# Side-chain recognition between a nanobody and a LysR family regulator

The starting design is a 115-residue nanobody that sets its three CDR loops against a LysR family transcriptional regulator from Pseudomonadota. None of the binders described here has been made or assayed; structures and binding effects alike are predictions.

Target sequence: MTDSKTLRVRVMQGETIAFGPGKADLLQAIAQTGSISGAAREMEMSYRRAWLLVEEMNRCFASPLVATATGGARGGGAAVTELGQEVLARYRRMQKKAAASIAADLRHLQGLMSAVQPEGEDDHA

Starting nanobody: QLQLVESGGGLVQAGGSMRLSCAASRNVQYLITGWHRQAPGKQRELVAKIHLGDTSYADSVKGRFTISRDNTKNTVYLQMNSLKVEDTAVYYCAARGRFSGNEHWGQGTQVTVSS

A model of the two together, with the target as the first chain:
């Protein structure tokens, strides 16, 4: 009744979060704004942090998820690649399936948890 | 600069319903947004928050209040049902950058629940 989804799914490569909620949001924001700086602004994330997340996710996959253009009218653009779109779509499906499959257990655990509501966490962690 | 403007407050009888709206000056879907309230003589407390599709609620309002967001209108809502006199407070809309930690607050809207 009051249980909302609190499941966060992370795909690991060693100690690195290859893909998770924050990188998924960043990909979506880049697709919507056409730039890393626009995405960073909408997420209230520093440009440097957004750039490092893009670099990390591009390193974790067989080819880049985000393609960047140097130069251009507004300091370079960015686009989500075909692989990036596939990774994002599959990740969203993974999270939906996982949440559905464990919903009853998650509701039960949430009923055992304290009433204190922790601050939101960086999805990178 | 992000601006948040609350509306929808007023006087309502106990057991009644009311919907608060928080109009944002830009897209807030990637921020942690929510509602806080402050009753006279009490500290401000978190009532509900939403980040993307994840929601959470204070125990005192679970099952009675629902937070939602309409990204096409840049608006966050608080649907308040089964209102009680103890829900009387000034309700504030807030948004927080998950990475920056910057907090943005509205001016508040009064909700008064009469017995």
């Amino acid at each position: 009744m009051t249980d909302s989804k609190t499941l966060r799914v992370r795909v690991m490569q060693g100690e690195t979060i290859a893909f998770g909620p924050g990188k998924a949001d960043l990909l979506q924001a880049i697709a919507q704004t056409g730039s890393i700086s626009g995405a960073a602004r909408e997420m209230e994330m520093s440009y440097r942090r957004a750039w490092l997340l893009v670099e990390e996710m591009n390193r974790c996959f067989a080819s880049p998820l985000v393609a960047t253009a140097t130069g251009g009218a507004r300091g370079g653009g960015a686009a989500v690649t075909e692989l990036g779109q596939e990774v994002l779509a599959r990740y969203r499906r993974m999270q939906k399936k996982a949440a559905a499959s464990i919903a009853a257990d998650l509701r039960h655990l949430q009923g055992l948890m304290s009433a204190v509501q922790p601050e939101g966490e960086d999805d990178h962690a | 600069q992000l601006q948040l403007v609350e509306s929808g407050g007023g006087l309502v009888q106990a057991g009644g319903s009311m919907r608060l709206s928080c109009a944002a000056s830009r897209n807030v879907q990637y921020l942690i947004t929510g509602w806080h309230r402050q009753a006279p003589g009490k500290q401000r407390e978190l009532v509900a928050k939403i980040h993307l599709g994840d929601t959470s609620y204070a125990d005192s309002v679970k099952g009675r209040f629902t937070i939602s967001r309409d990204n096409t209108k840049n608006t966050v809502y608080l649907q308040m049902n089964s209102l009680k006199v103890e829900d009387t407070a000034v309700y504030y809309c807030a948004a927080r950058g998950r990475f920056s930690g910057n907090e943005h607050w509205g001016q508040g809207t009064q909700v008064t629940v009469s017995s």

Residues are numbered sequentially along each chain, not by an antibody scheme. Binder residues R26, L31, S100 and H104 gather around E44, a glutamate in a target loop. Binder Y30 lies against a target helix, F99 rests on the methionines flanking that glutamate, and R98 pairs with target D25.

Each round alters the parent sequence, the best design up to that point. Changes carry forward only when they improve predicted binding.

## Round 1: R98→W

Tryptophan replaces binder R98 in CDR3, which forms a salt bridge with target D25. The change is expected to weaken binding. The variant cannot be placed reliably on the target, but a rigid, neutral ring may suit these acidic surroundings less well than a flexible cation.

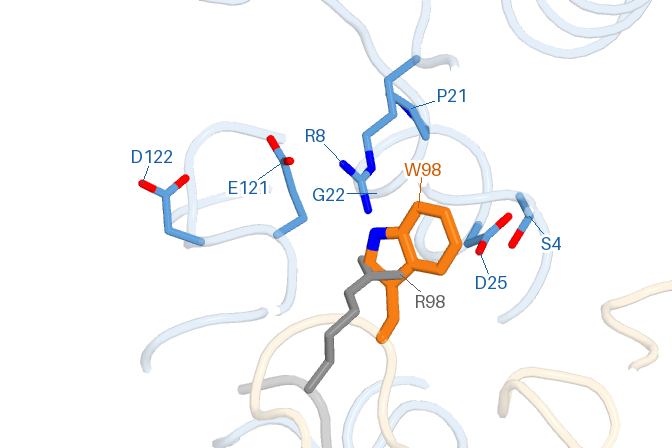
R98→W near target D25 and E121, with the old side chain gray, the new one orange and target residues blue. The close-ups each come from a single predicted structure, whose polar contacts are dashed; the text counts only contacts that most of the models share.

## Round 2: Y30→I, R98→Y, S100→Y

In CDR1, Y30 lies against target D25, A29 and M43 and hydrogen-bonds to Q28 and Q32. In CDR3, R98 pairs with target D25, and S100 hydrogen-bonds to target E44. Once the three changes are introduced, the predicted interaction weakens. No dependable pose emerges, and with three contact sites disturbed, the loss cannot be assigned to one.

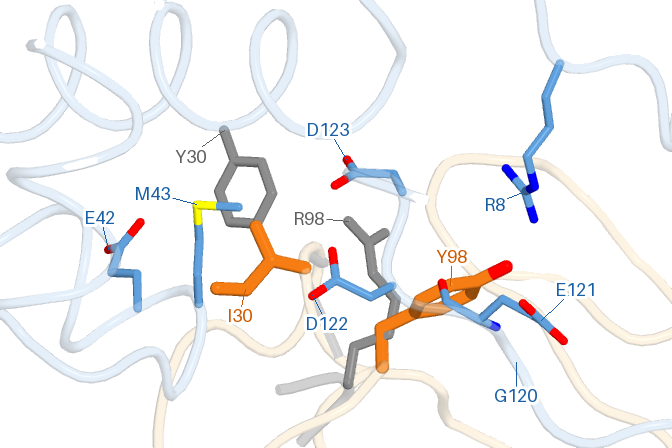
Y30→I and R98→Y laid onto the parent pose, near target M43 and E121.

## Round 3: H104→K

Binder H104, in CDR3, presses against target E44 and hydrogen-bonds to it. Engineered into the parent sequence, H104→K is predicted to loosen binding sharply. The new geometry is uncertain. Lysine offers a complementary charge, so the result suggests that the shape and directed hydrogen bond of the imidazole matter more.

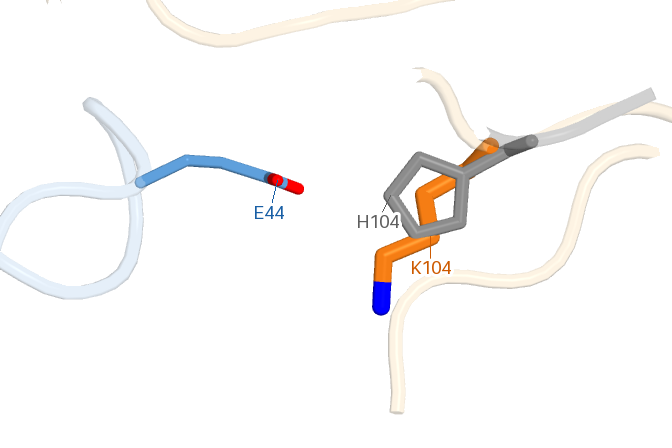
H104→K beside target E44.

## Round 4: Y30→W, R96→N, F99→M

Binder Y30 covers the helix around target A29. In CDR3, F99 rests on target M43, M45 and R49, while binder R96 has no steady partner. These changes are expected to weaken binding. Their contacts are unresolved; enlarging one ring or removing the other could each spoil the fit around target M43.

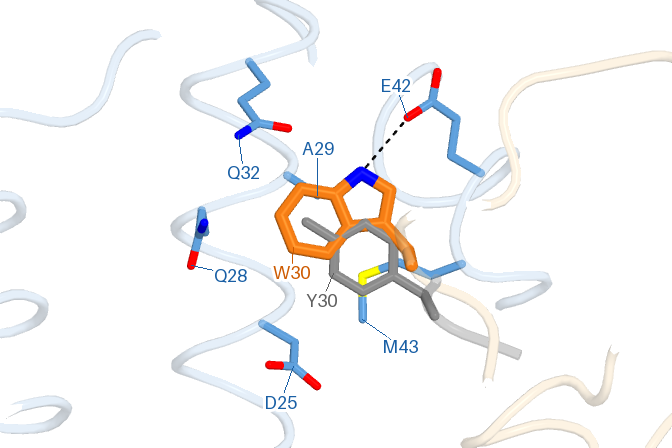
Y30→W among target D25, Q28, A29, Q32 and M43.

## Round 5: L52→Y, G97→R, N102→Y

L52 in CDR2 grazes target D25, while G97 and N102 in CDR3 just reach target E44. With all three enlarged, the modelled interaction weakens greatly. The binder finds no clear placement. Crowding is a plausible cause, since a light contact need not mean spare room.

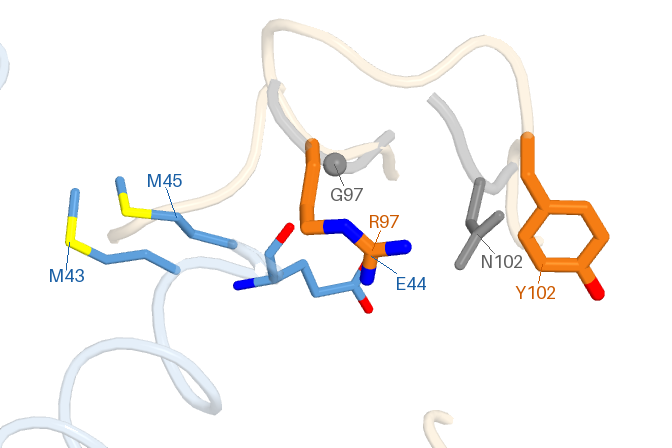
G97→R and N102→Y laid onto the parent pose, beside target M43, E44 and M45.

## Round 6: G97→N

Here binder G97, at the edge of target E44, changes alone. Asparagine loosens predicted binding severely. Although no trustworthy structure results, the loss is traceable to this position. CDR3 may need a backbone turn that only glycine adopts easily, or may lack space for a side chain.

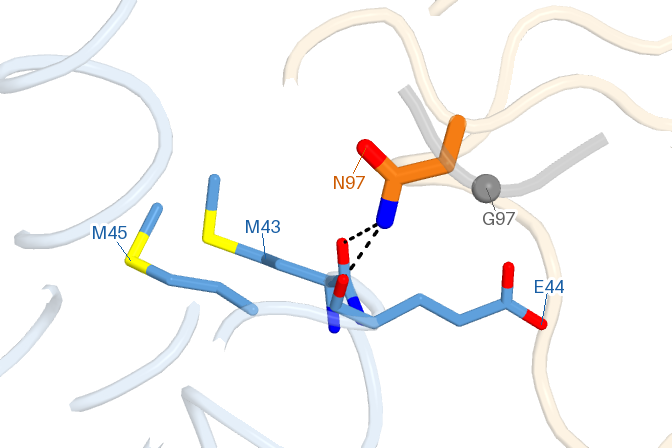
G97→N next to target M43, E44 and M45.

## Round 7: F99→I

The ring of binder F99 lies on target M43, M45 and R49. Replacing it with isoleucine is expected to weaken binding. The new contacts are unclear, but hydrophobicity alone seems insufficient. Methionine sulfur and arginine both associate well with an aromatic face, which a branched aliphatic group lacks.

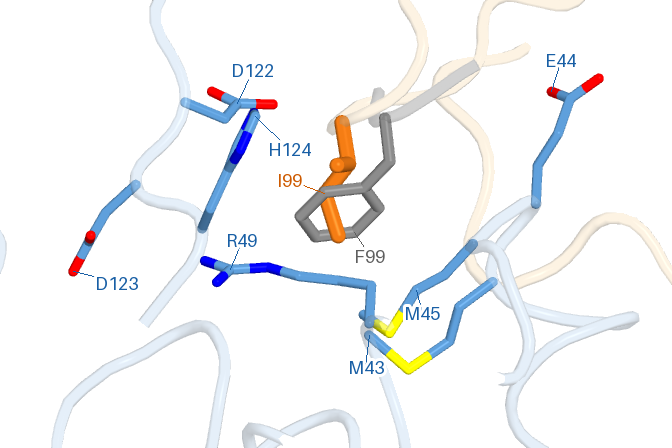
F99→I near target M43, M45 and R49.

## Round 8: R26→K, R96→N, R98→G

Three binder arginines change: R26 in CDR1 pairs with target E44, R96 has no steady contact, and R98 pairs with target D25. Once they are replaced, the computed interaction weakens markedly, leaving no reliable pose. Losing two positive charges near an acidic surface may contribute, though no single change is isolated.

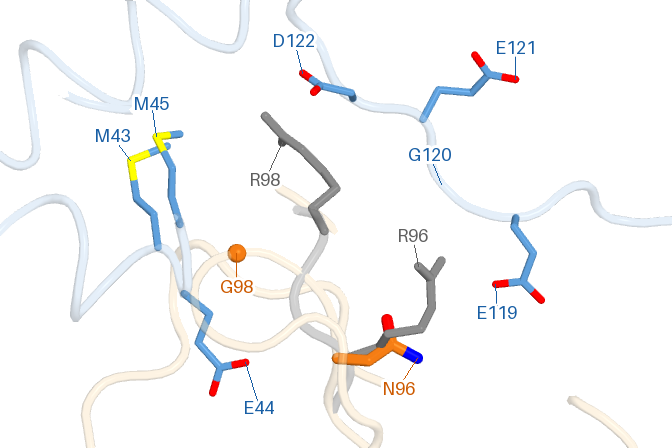
R98→G and R96→N laid onto the parent pose, near target E44, E119 and E121.

## Round 9: Y57→F

Binder Y57, in CDR2, only brushes target T2. Built into the parent sequence, Y57→F is predicted to preserve binding at about the same level, and it is not kept. The phenyl ring settles against target T2 and D3, and the tyrosine hydroxyl appears to contribute little.

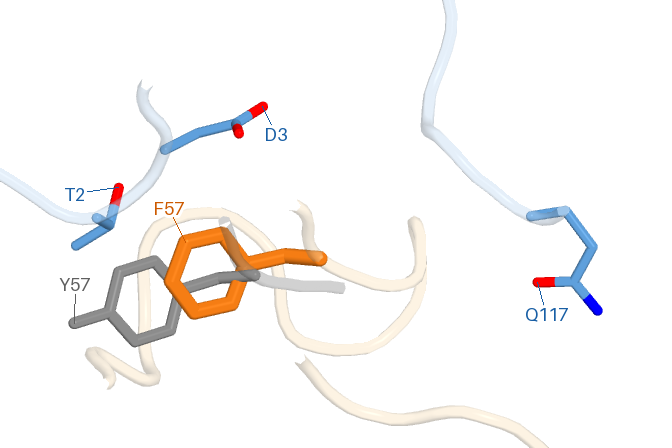
Y57→F with target T2, D3 and Q117.

## Round 10: N27→S, L31→F, G97→E

In CDR1, N27 skims target E42 and L31 leans on target E44, which binder G97 also just reaches. Together the changes are expected to weaken binding greatly. The pose is undetermined. Round 6 makes the lost glycine a likely cause, and its replacement could also repel target E44.

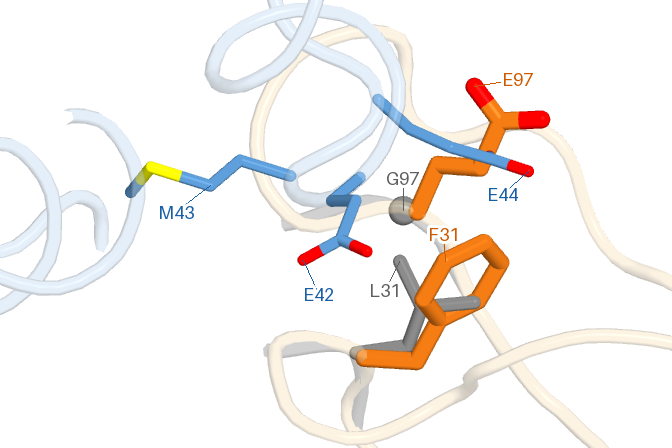
L31→F and G97→E laid onto the parent pose, beside target E42, M43 and E44.

## Round 11: T55→A, S56→A, S100→D

In CDR2, T55 hydrogen-bonds to target S4, which binder S56 touches lightly. Binder S100 holds target E44 through both backbone and side chain. With these changes in place, the predicted interaction weakens. No settled pose shows why, but an aspartate facing a glutamate would plausibly trade a hydrogen bond for repulsion.

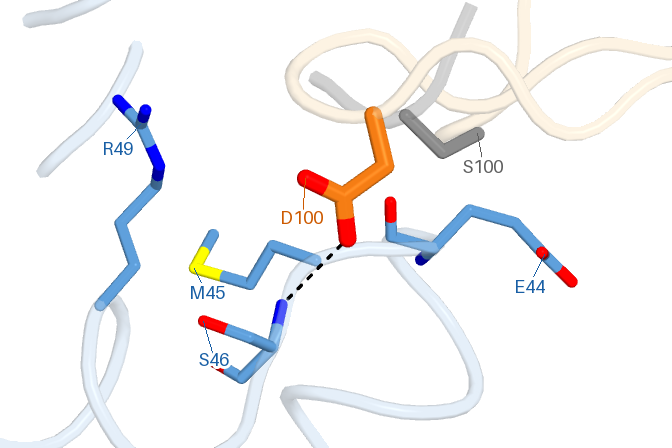
S100→D near target E44, M45, S46 and R49.

## Round 12: N27→Y, Y30→L, L31→N

All three positions lie in CDR1: N27 grazes target E42, Y30 covers the helix around target A29, and L31 flanks target E44. Placed in the parent sequence, the set loosens modelled binding. Its contacts cannot be assigned, though the loop may miss its broad ring at position 30 or its nonpolar packing at 31.

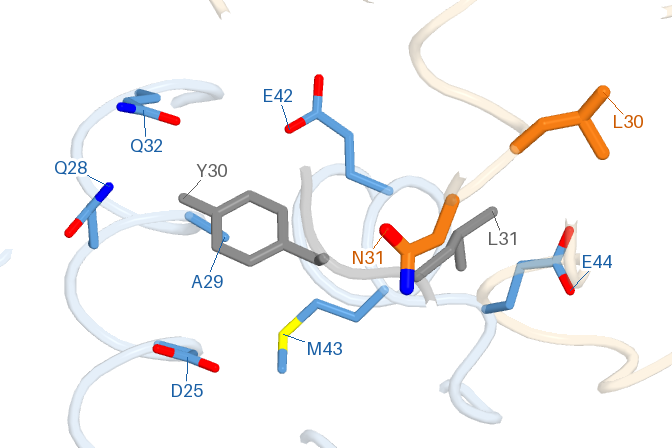
Y30→L and L31→N laid onto the parent pose, near target A29, M43 and E44.

## Round 13: L31→F, D54→S, R98→K

Binder L31 leans on target E44, D54 in CDR2 brushes target S4 and T6, and binder R98 pairs with target D25. The combination is expected to leave binding about as it is, so the parent sequence stays.

Binder F31 still meets target E44, and binder S54 hydrogen-bonds to the backbone of target S4. Binder K98 gives up the salt bridge to lie against target D123, while binder F99 gains target H124. Binder T55 loses its bonds to target S4, and binder S100 its backbone bond to target E44. Gains and losses may roughly cancel.

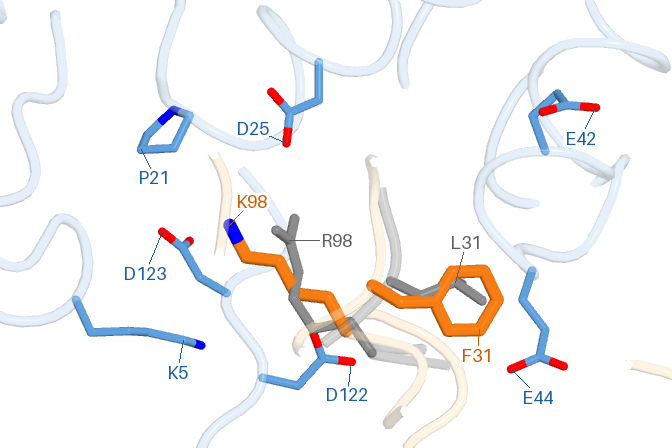
R98→K and L31→F with target D25, E44 and D123.

## Round 14: Y30→F

This change removes only the hydroxyl of binder Y30, a residue that rests on target D25, A29 and M43 and hydrogen-bonds to Q28 and Q32. Once it is introduced, the predicted interaction strengthens, and the variant becomes the parent sequence.

The pose shifts, and the ring adds packing against target Q28, Q32 and E42. Binder H51 gains a hydrogen bond to target D25, and binder F99 reaches target G22. The bonds from binder T55 to target S4 disappear, as does the backbone bond from binder S100 to target E44. Without a hydroxyl to satisfy, the ring probably seats more fully on the helix.

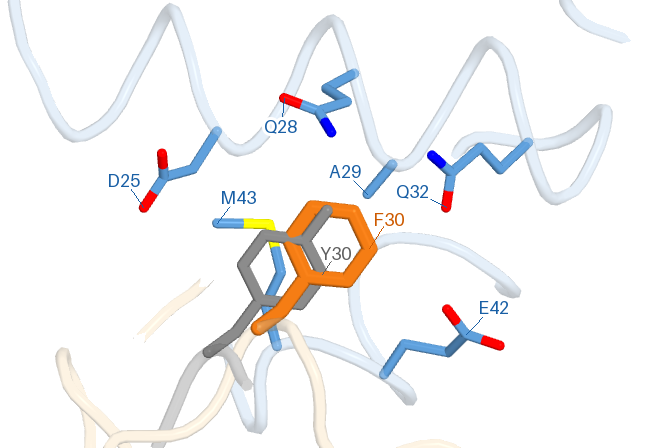
Y30→F among target D25, Q28, A29, Q32, E42 and M43.

## Round 15: L31→G, D54→I, G101→N

Binder L31 flanks target E44, binder D54 just reaches target S4, and G101 in CDR3 has no steady partner. Engineered into the new parent sequence, these changes loosen predicted binding drastically. No clear pose remains. Stripping away the leucine may uncover the target glutamate, although the other changes could share responsibility.

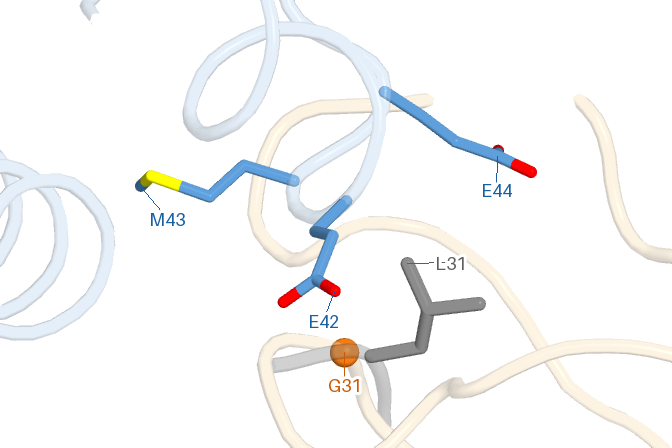
L31→G laid onto the parent pose, beside target E42, M43 and E44.

## Round 16: F30→Y, L31→I, L52→Y

Binder F30 spans the helical patch around target A29, binder L31 meets target E44, and binder L52 skims target D25, Q28 and R92. The changes are expected to weaken binding greatly. The structure is uncertain. Restoring the hydroxyl presumably undoes the gain of round 14, and the branched isoleucine or bulkier residue 52 may add to the cost.

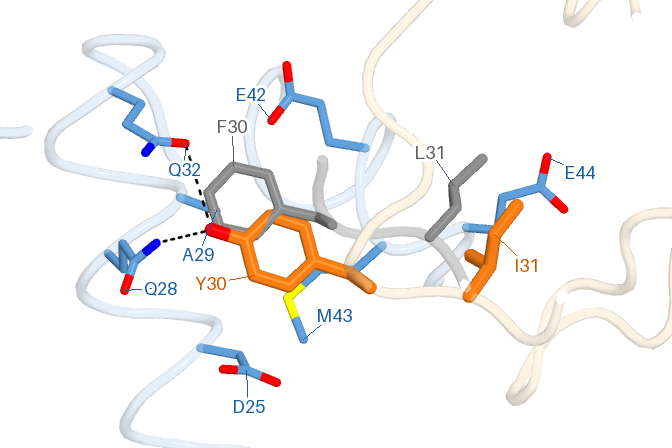
F30→Y and L31→I near target Q28, A29, Q32 and E44.

## Round 17: F30→L, D54→Y, N102→R

Binder F30 packs broadly around target A29 and M43, whereas binder D54 and N102 only graze target S4 and E44, respectively. Once all three are replaced, the computed interaction weakens steeply. The variant has no credible placement. Leucine may cover the helix less well than a ring, but this round cannot separate that effect.

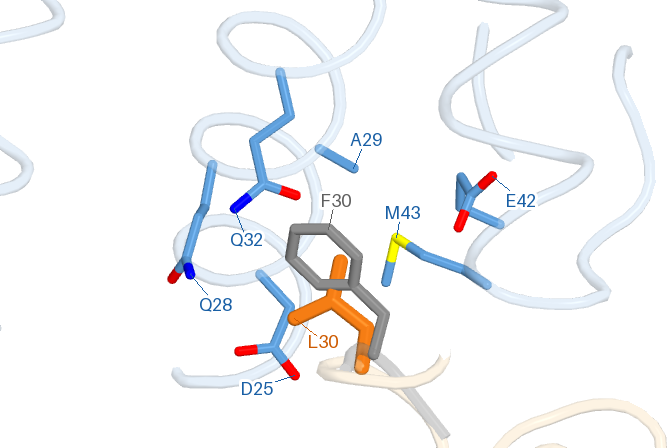
F30→L among target D25, Q28, A29, Q32 and M43.

## Round 18: G53→D, R96→F, F99→W

G53 in CDR2 has no steady contact, binder R96 brushes target D123, and binder F99 lies on target G22, M43, M45 and H124. Added to the parent sequence, the changes tighten predicted binding, and all three carry forward.

Binder W99 rests on target M43, M45, R49 and H124, and binder D54 gains a salt bridge with target K5. Binder D53 has no lasting partner, and F96 only skims target E119. The broader indole plausibly suits the methionines and arginine, while a more negative binder may attract target K5. The credit remains shared.

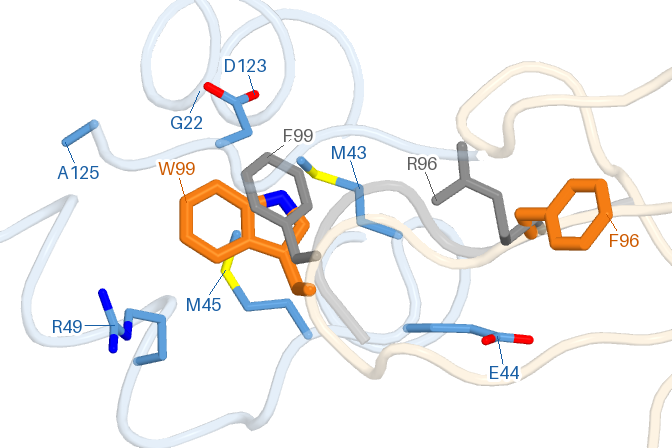
F99→W and R96→F with target M43, M45, R49 and D123.

## Round 19: I32→D, Y57→I, R98→K

I32 in CDR1 has no steady contact, binder Y57 grazes target M1, and binder R98 forms salt bridges with target D25, E121 and D123. The changes are expected to improve binding, and they are kept.

Binder D32 now pairs with target K5 in place of binder D54, and binder I57 brushes target M1 and T2. Binder K98 loses the salt bridges but lies against target H124 and makes a backbone hydrogen bond to it, close to the like charge of target R8. Binder F30 lets go of target E42. The new ion pair may help, but the contacts alone do not explain the net gain.

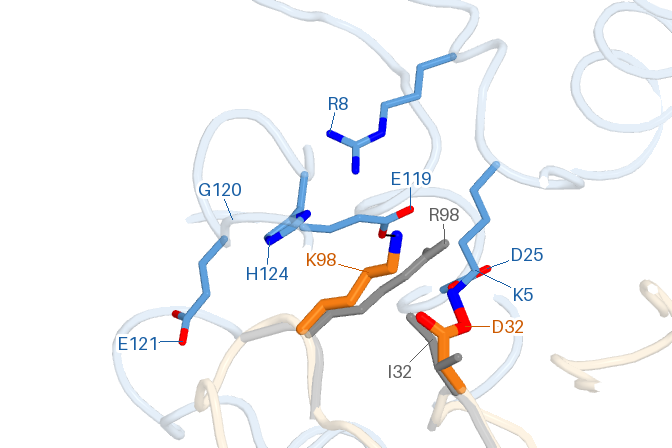
R98→K and I32→D with target K5, R8, D25 and H124.

## The resulting design

The best design overall comes from round 19 and is predicted to bind far better than the start. It carries Y30→F, I32→D, G53→D, Y57→I, R96→F, R98→K and F99→W, and its interface is modelled with confidence.

Final nanobody: QLQLVESGGGLVQAGGSMRLSCAASRNVQFLDTGWHRQAPGKQRELVAKIHLDDTSIADSVKGRFTISRDNTKNTVYLQMNSLKVEDTAVYYCAAFGKWSGNEHWGQGTQVTVSS

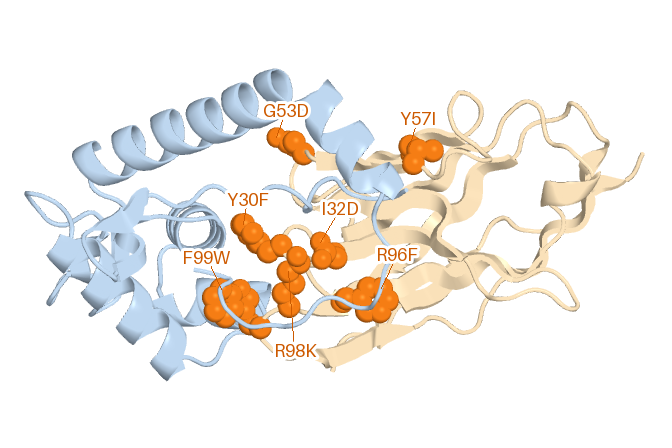
The final complex, with the target pale blue, the binder pale orange and the side chains that differ from the start as orange spheres.

## What this target wants from a binder

The predictions favor a close-fitting collar around target E44: the binder supplies arginine at 26, a nonpolar side chain at 31, and serine and histidine hydrogen bonds at 100 and 104. Glycine is preferred next door at 97.

They also favor two aromatic anchors. Binder position 30 does best with phenylalanine against the helix around target A29, the only gain isolated to one change. Position 99 suits a broad ring against target M45 and R49. Binder H51 offers a hydrogen bond to target D25, and grouped changes support an acid at 32 facing target K5 and either lysine or arginine at 98.

The clearest things to avoid are a side chain at 97, lysine at 104, an aliphatic residue at 99 and a bulky neutral ring at 98. Aliphatic residues at 30 and acidic or bulky ones at 100 also accompany weaker predicted binding, though only in combination with other changes.